# Shaping a Helical Minibinder Against Lipoprotein LprB

A phenylalanine on a loop is the most distinctive residue of this site on LprB, a lipoprotein from Nocardiaceae. The site also includes strands bearing polar and charged side chains, and a hydrophobic helix near the N terminus.

Target sequence, possibly one domain of the protein: MKRVALVITAVAALLAGCGSSDTDAADTSTEATPTTTGAYEPGPFFGECGSITDAEVQTAFGAGPFGQITRNSVGCQWETVGFGGPGVSFSWYRGSPIGRERAGSELIGRPAKDIEIDGNPGFEAEQGALCEIGVQFGDDFFHWSITYSDSPAARPPCDVGNELATLTVERKQ

Starting 80-residue minibinder: DEEIERLRREAIEEYRRRARDGDPREVARELLKRFRRVVEERVEEEDDEEVIDAAWEQVGRLYDKLRFLVHIKGDERAEQ

Predicted starting complex, target first:
Amino acid sequence: MKRVALVITAVAALLAGCGSSDTDAADTSTEATPTTTGAYEPGPFFGECGSITDAEVQTAFGAGPFGQITRNSVGCQWETVGFGGPGVSFSWYRGSPIGRERAGSELIGRPAKDIEIDGNPGFEAEQGALCEIGVQFGDDFFHWSITYSDSPAARPPCDVGNELATLTVERKQ
Amino acid sequence: DEEIERLRREAIEEYRRRARDGDPREVARELLKRFRRVVEERVEEEDDEEVIDAAWEQVGRLYDKLRFLVHIKGDERAEQ
């Protein structure tokens, strides 16, 4: 009963989070621009796939060979069992508030906590065999997601997420 | 449950088909809402808390996948 009510709310949060481009329009109509203190503050370029190679992701994840890899200029995803299976993803969000992504994680039942990597604020959200790590740089952030399918994850998922996120921060341009 | 996992994968396939010509965010919202209702109906028949938690985890997995797909689709259009 209680869990059903909480999950129903998460749909609205996902749409708000997925609508990063619409956030600018809503921000303009909702408030006197708390995130637009004049100019967009870009973060660095984090490199293709957060500067992490396929072999490095495979080693860090430690489970089955990846069967499907999706990549473009702002995101990469490695999957072991095809669509929506166990895997890893990296996402680069430009001009989007990290707090919206954190709120989405909390609304789908993943408690988030504050973290810091090399002085950069972020969040870690963990539930079962899943982990999300977000790290903020100016008005940008990157996001790592780690998903294992089975109870015995090959590694603790947030250990993997923190390892990959730390490397991305170290390797940023 | 294998059936719930299959339905999650089918939702992702439907996203790929519909998001080519439609609004990716709107398609993802519709698919997530539909899948969540399927899970809600299944957990109402279940008393085992671990099975209930595993079913709700599937909603989170669909959320994660669709969030990623919408994200990369938006970039492809903006880079044109």

Binder helix 1 meets that phenylalanine, target F83, while helix 2 lies against the hydrophobic helix and helix 3 crosses the strands. All structures and effects on binding described here come from computation rather than experiment. Each round edits the best design so far, called the parent.

## 1. A54Y

The predicted effect of A54Y, in helix 3, is neutral. Alanine has no stable partner, whereas tyrosine reaches target D150. Elsewhere, binder D75 loses its salt bridge to target R94, and binder E79 its hydrogen bond to target S73. Gains and losses may cancel, and alanine stays.

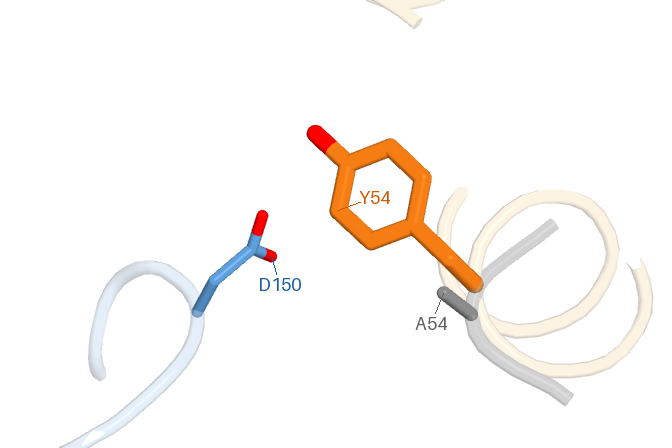
A54Y beside target D150, with the old side chain gray, the new one orange and the target blue. Only one of the repeated predictions is pictured each time, with dashes for its possible hydrogen bonds; the text follows the consensus of the predictions, so the two can differ.

## 2. I72A

I72A, in helix 3, is disfavored by the calculation. Isoleucine rests against target N72 and hydrogen-bonds to it through the backbone. The variant cannot be placed reliably, so its contacts are unknown, but the larger side chain may help seat this end of the helix. The edit is dropped.

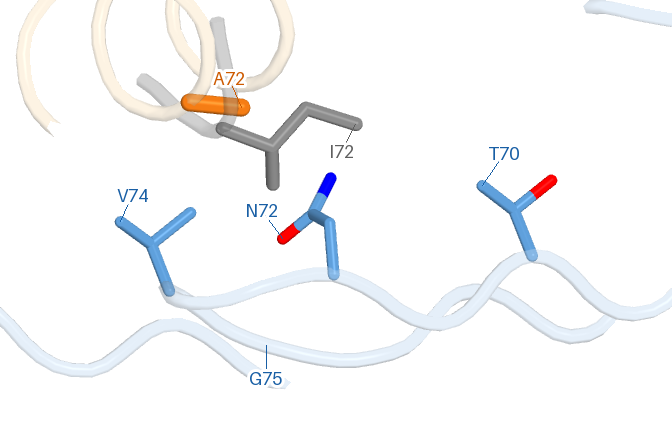
I72A with target T70, N72, V74 and G75.

## 3. R29W

With R29W in helix 2, the design is predicted to bind more weakly. Arginine lies against target V11 and L15, probably using its flexible hydrocarbon stem. A rigid indole may fit less easily, although the variant's placement is too uncertain to show this. The parent keeps arginine.

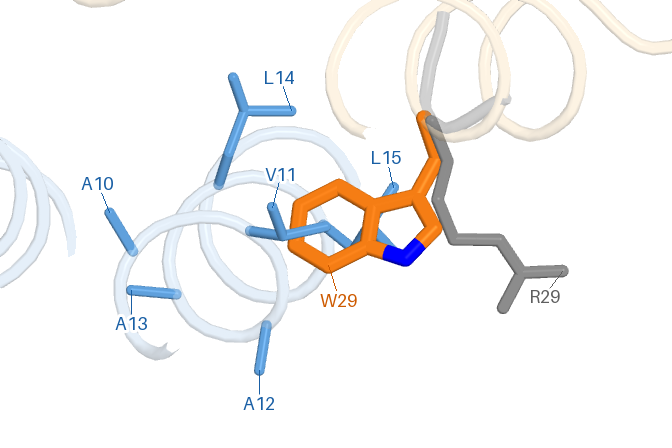
R29W laid onto the parent's pose, near target V11, L14 and L15.

## 4. D64Y

D64Y, in helix 3, leaves predicted binding essentially unchanged. Aspartate forms a salt bridge with target R110 but sits near the like charge of target E132. Tyrosine hydrogen-bonds to R110 and contacts target R110, L130, E132 and S145, apparently an even trade of charge pairing for packing. It is not adopted.

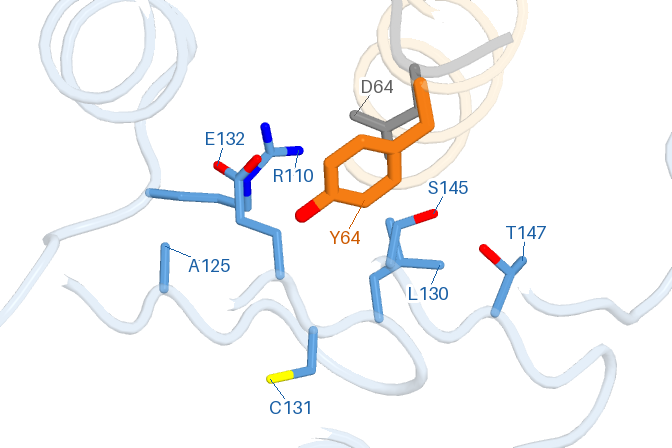
D64Y among target R110, L130, E132 and S145.

## 5. R8S

R8S, in helix 1, has a negative predicted effect. Arginine hydrogen-bonds to the backbone of target G84, while the short serine finds no lasting partner. Binder E57 also loses its packing with target L130, and binder D75 its salt bridge to target R94, so the cost may extend beyond the edited position. Arginine remains.

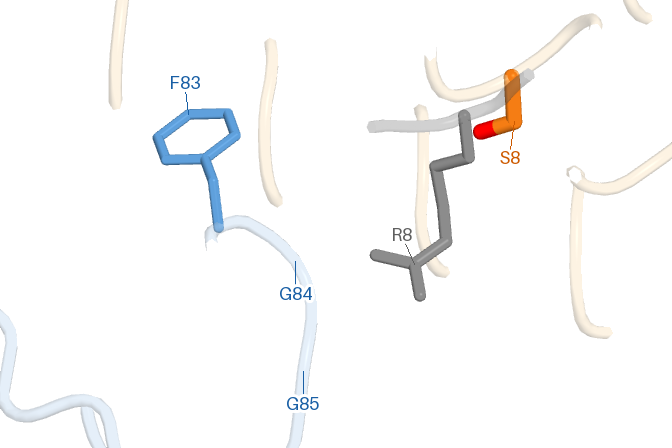
R8S beside target F83, G84 and G85.

## 6. V59Y

The calculation favors V59Y, in helix 3. Valine only grazes target V7, whereas tyrosine packs against it. The longer aromatic side chain plausibly fills space beside the hydrophobic helix, outweighing the contacts that binder E57 and F68 lose with target L130 and S89, respectively. This variant becomes the parent.

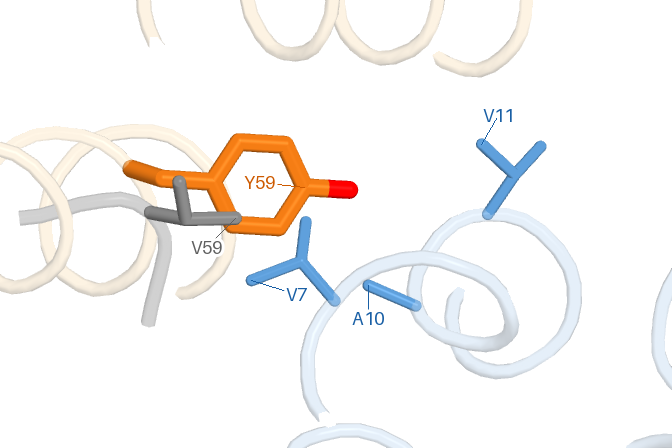
V59Y with target V7, A10 and V11.

## 7. L32M

The calculation is indifferent to L32M, in helix 2. Leucine touches target L14, and the more flexible methionine holds no consistent contact. That particular contact therefore seems to contribute little. Leucine is retained.

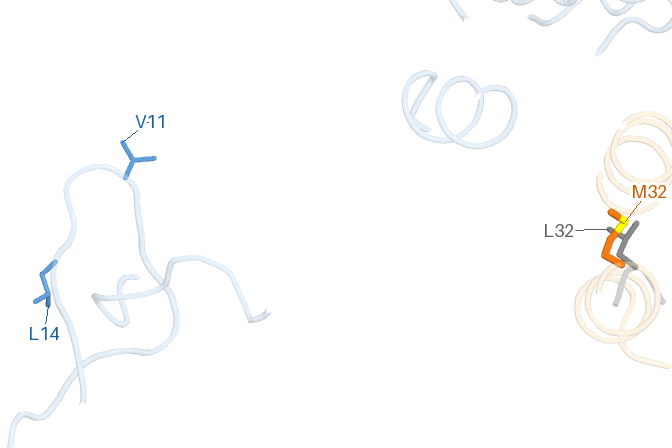
L32M near target V11 and L14.

## 8. R9Y/I12A/E76I

The predicted effect of R9Y/I12A/E76I is strongly negative. In helix 1, A12 gives up isoleucine's packing against target F83, and Y9 exchanges a glancing contact with that ring for a hydrogen bond to target R100. In helix 3, I76 cannot reproduce glutamate's hydrogen bond to target N72. The binder also sits differently. Uncovering F83 may contribute, but no single edit can be blamed, and all are discarded.

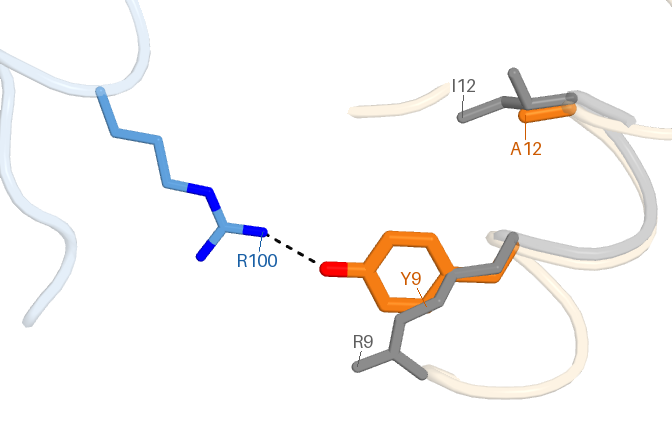
R9Y and I12A with target R100, the old binder laid onto the new pose.

## 9. R29N/L66R/R67A

R29N/L66R/R67A is predicted to bind far more weakly. In the parent, R29 of helix 2 contacts target L15. In helix 3, L66 has no regular partner, while R67 touches target L14 and forms salt bridges with target E101 and E132, despite lying near target R110. Removing those bridges is a plausible cost, but the edits come together and yield no dependable model of the complex. The parent stands.

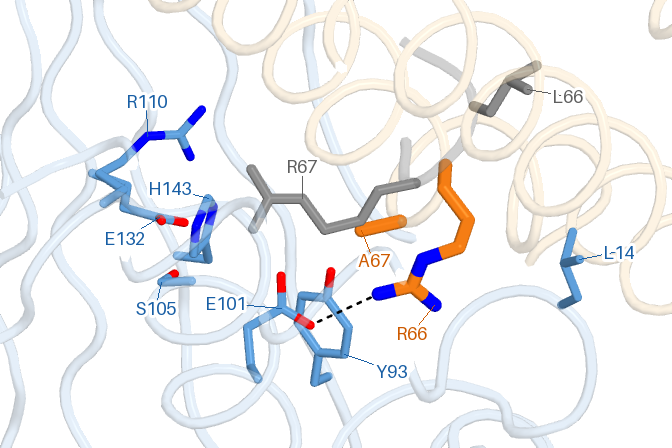
R67A and L66R with target L14, E101, R110 and E132.

## 10. W56R

W56R, in helix 3, is strongly disfavored by the calculation. Tryptophan lies against target V7, and a charged group probably suits that nonpolar surface less well than a broad ring. How the variant would sit is unresolved, so this remains an inference. Tryptophan is kept.

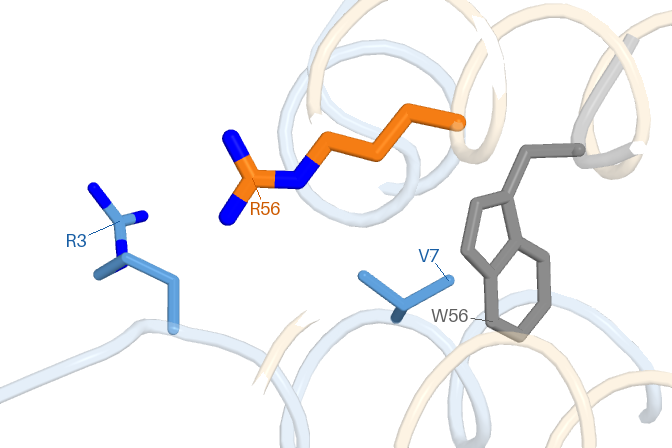
W56R near target R3 and V7.

## 11. R9E/G74E/E79Q

R9E/G74E/E79Q has a positive predicted effect. In helix 1, E9 packs against target F83, which arginine only brushes. In helix 3, Q79 preserves the hydrogen bond to target S73, and E74, like glycine, has no persistent target contact. Binder I72 loses its backbone hydrogen bond to target N72. Closer packing or a steadier helix without glycine could explain the gain, but the contributions cannot be separated here. All three edits pass into the new parent.

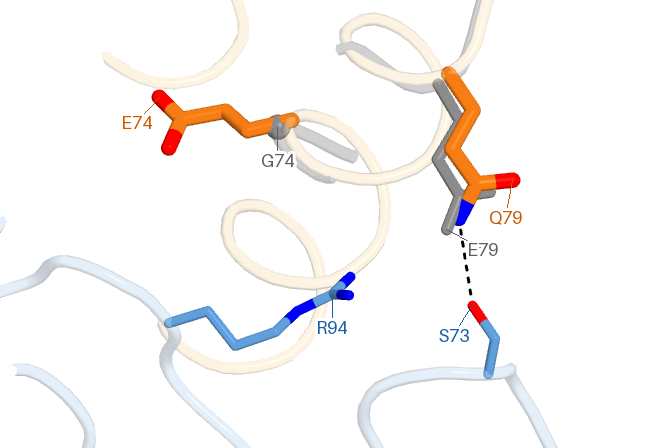
E79Q and G74E with target S73 and R94.

## 12. I12L

With I12L in helix 1, the design is predicted to bind more tightly. Both isomers contact target F83, but their surroundings differ. Binder R16 now meets the ring as E9 leaves it, and binder R25 gains packing and a hydrogen bond to the backbone of target L15. Hydrogen bonds from binder R8 to the target F83 backbone and from binder K65 to target Q77 disappear. Moving the side chain's branch point may let the helices settle more favorably. Leucine is carried forward.

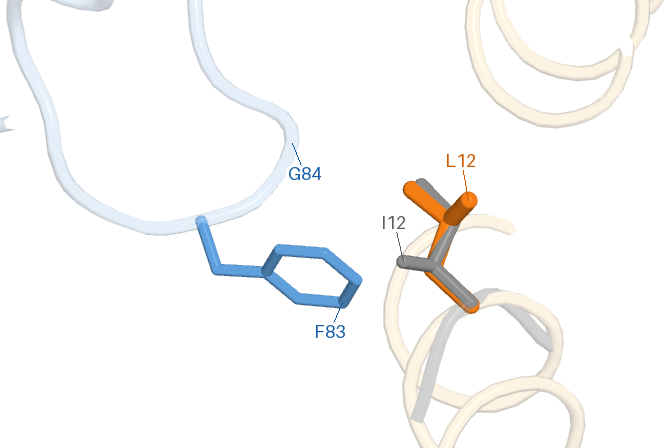
I12L beside target F83 and G84, the old binder laid onto the new pose.

## 13. R8V

R8V, in helix 1, makes no appreciable difference to predicted binding. Valine loses the hydrogen bond to target G84, as serine does in round 5, so that bond appears dispensable in this parent. New contacts, including binder L12 with target G84 and binder R29 with target L15, may offset this and other losses. Arginine stays.

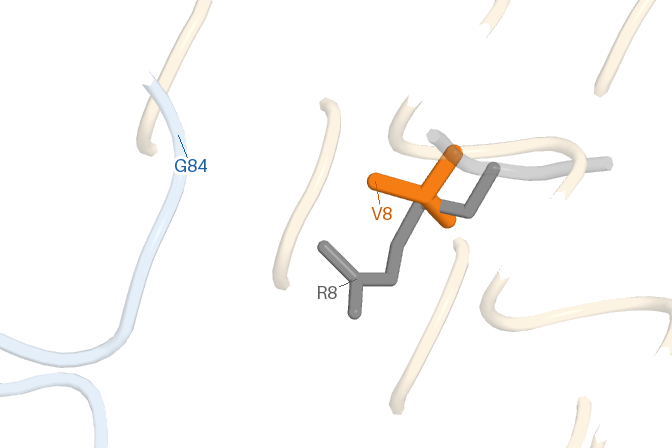
R8V next to target G84.

## 14. E74H

The calculation disfavors E74H, in helix 3. Neither side chain engages the target consistently, so local contacts do not explain the result. Binder R25 loses its hold on target L15 and A16, which suggests an indirect effect on placement. Glutamate is retained.

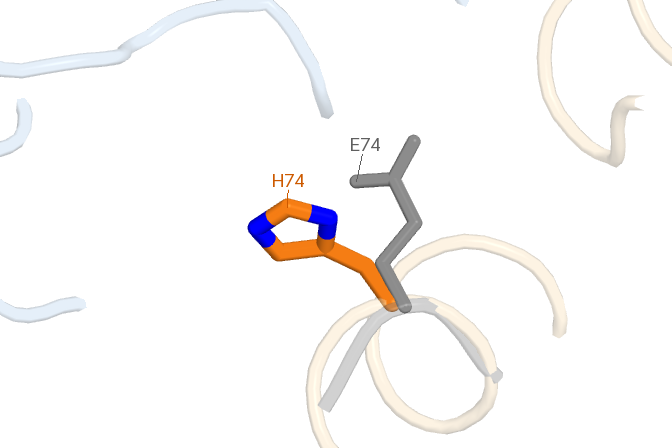
E74H, the old binder laid onto the new pose, with no target residue close enough to draw.

## 15. L12M

L12M, in helix 1, is predicted to bind about as tightly as the parent. Methionine takes over leucine's contact with target F83, although binder E13 loses its own. The ring seems to accept either nonpolar partner, and the parent is unchanged.

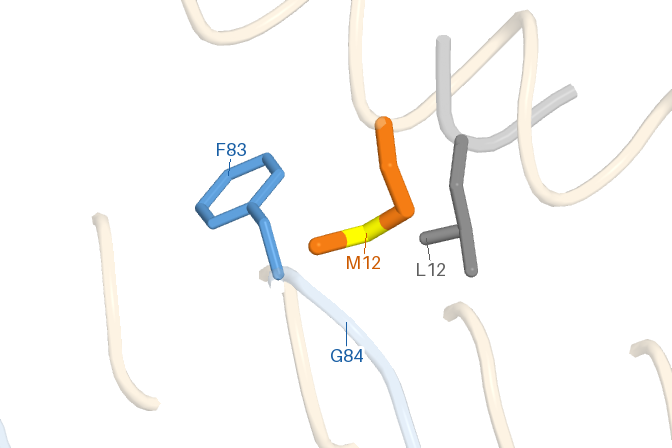
L12M beside target F83 and G84.

## What LprB wants from a binder

The best design overall comes from round 12 and carries R9E/I12L/V59Y/G74E/E79Q. It is predicted to bind far more tightly than the starting design, and its interface is modelled with confidence.

Final sequence: DEEIERLREEALEEYRRRARDGDPREVARELLKRFRRVVEERVEEEDDEEVIDAAWEQYGRLYDKLRFLVHIKEDERAQQ

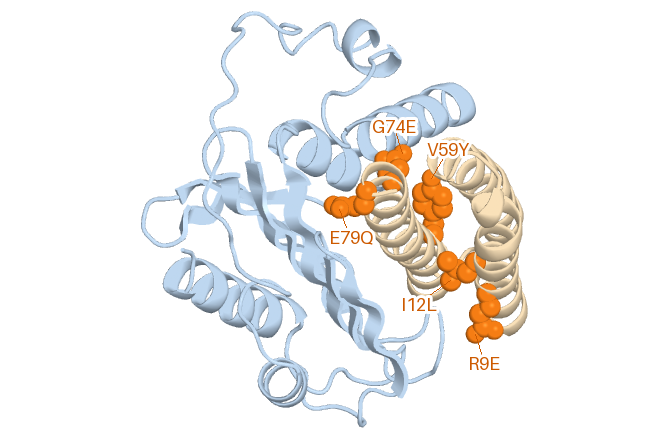
The final complex, with the target pale blue, the binder pale orange and side chains that differ from the start as orange spheres.

Around target F83, the predictions favor leucine or methionine at binder position 12, supported by binder E13, R16 and L69. Binder position 8 accepts arginine or valine, although serine is disfavored in an earlier parent.

Near the target's helices, they favor aromatic residues at binder positions 56 and 59, and arginine over tryptophan at 29. The exact partners shift between models. Both aromatics touch target V7 earlier, but in the final complex Y59 meets target I108 and the W56 backbone hydrogen-bonds to target Q127.

Along helix 3, the favored design pairs binder D64 with target R110, binder K65 with target E79, and binder R67 with target E101 and E132, though tyrosine serves about equally at 64. Binder F68 and H71 lie on the strands but are never varied. Further along the binder, the predictions prefer isoleucine to alanine at 72 and glutamate to histidine at 74, while either glutamate or glutamine at 79 reaches target S73.

The predictions argue most strongly against replacing binder W56 with arginine, and against the combined edits that include cutting binder position 12 or 67 down to alanine.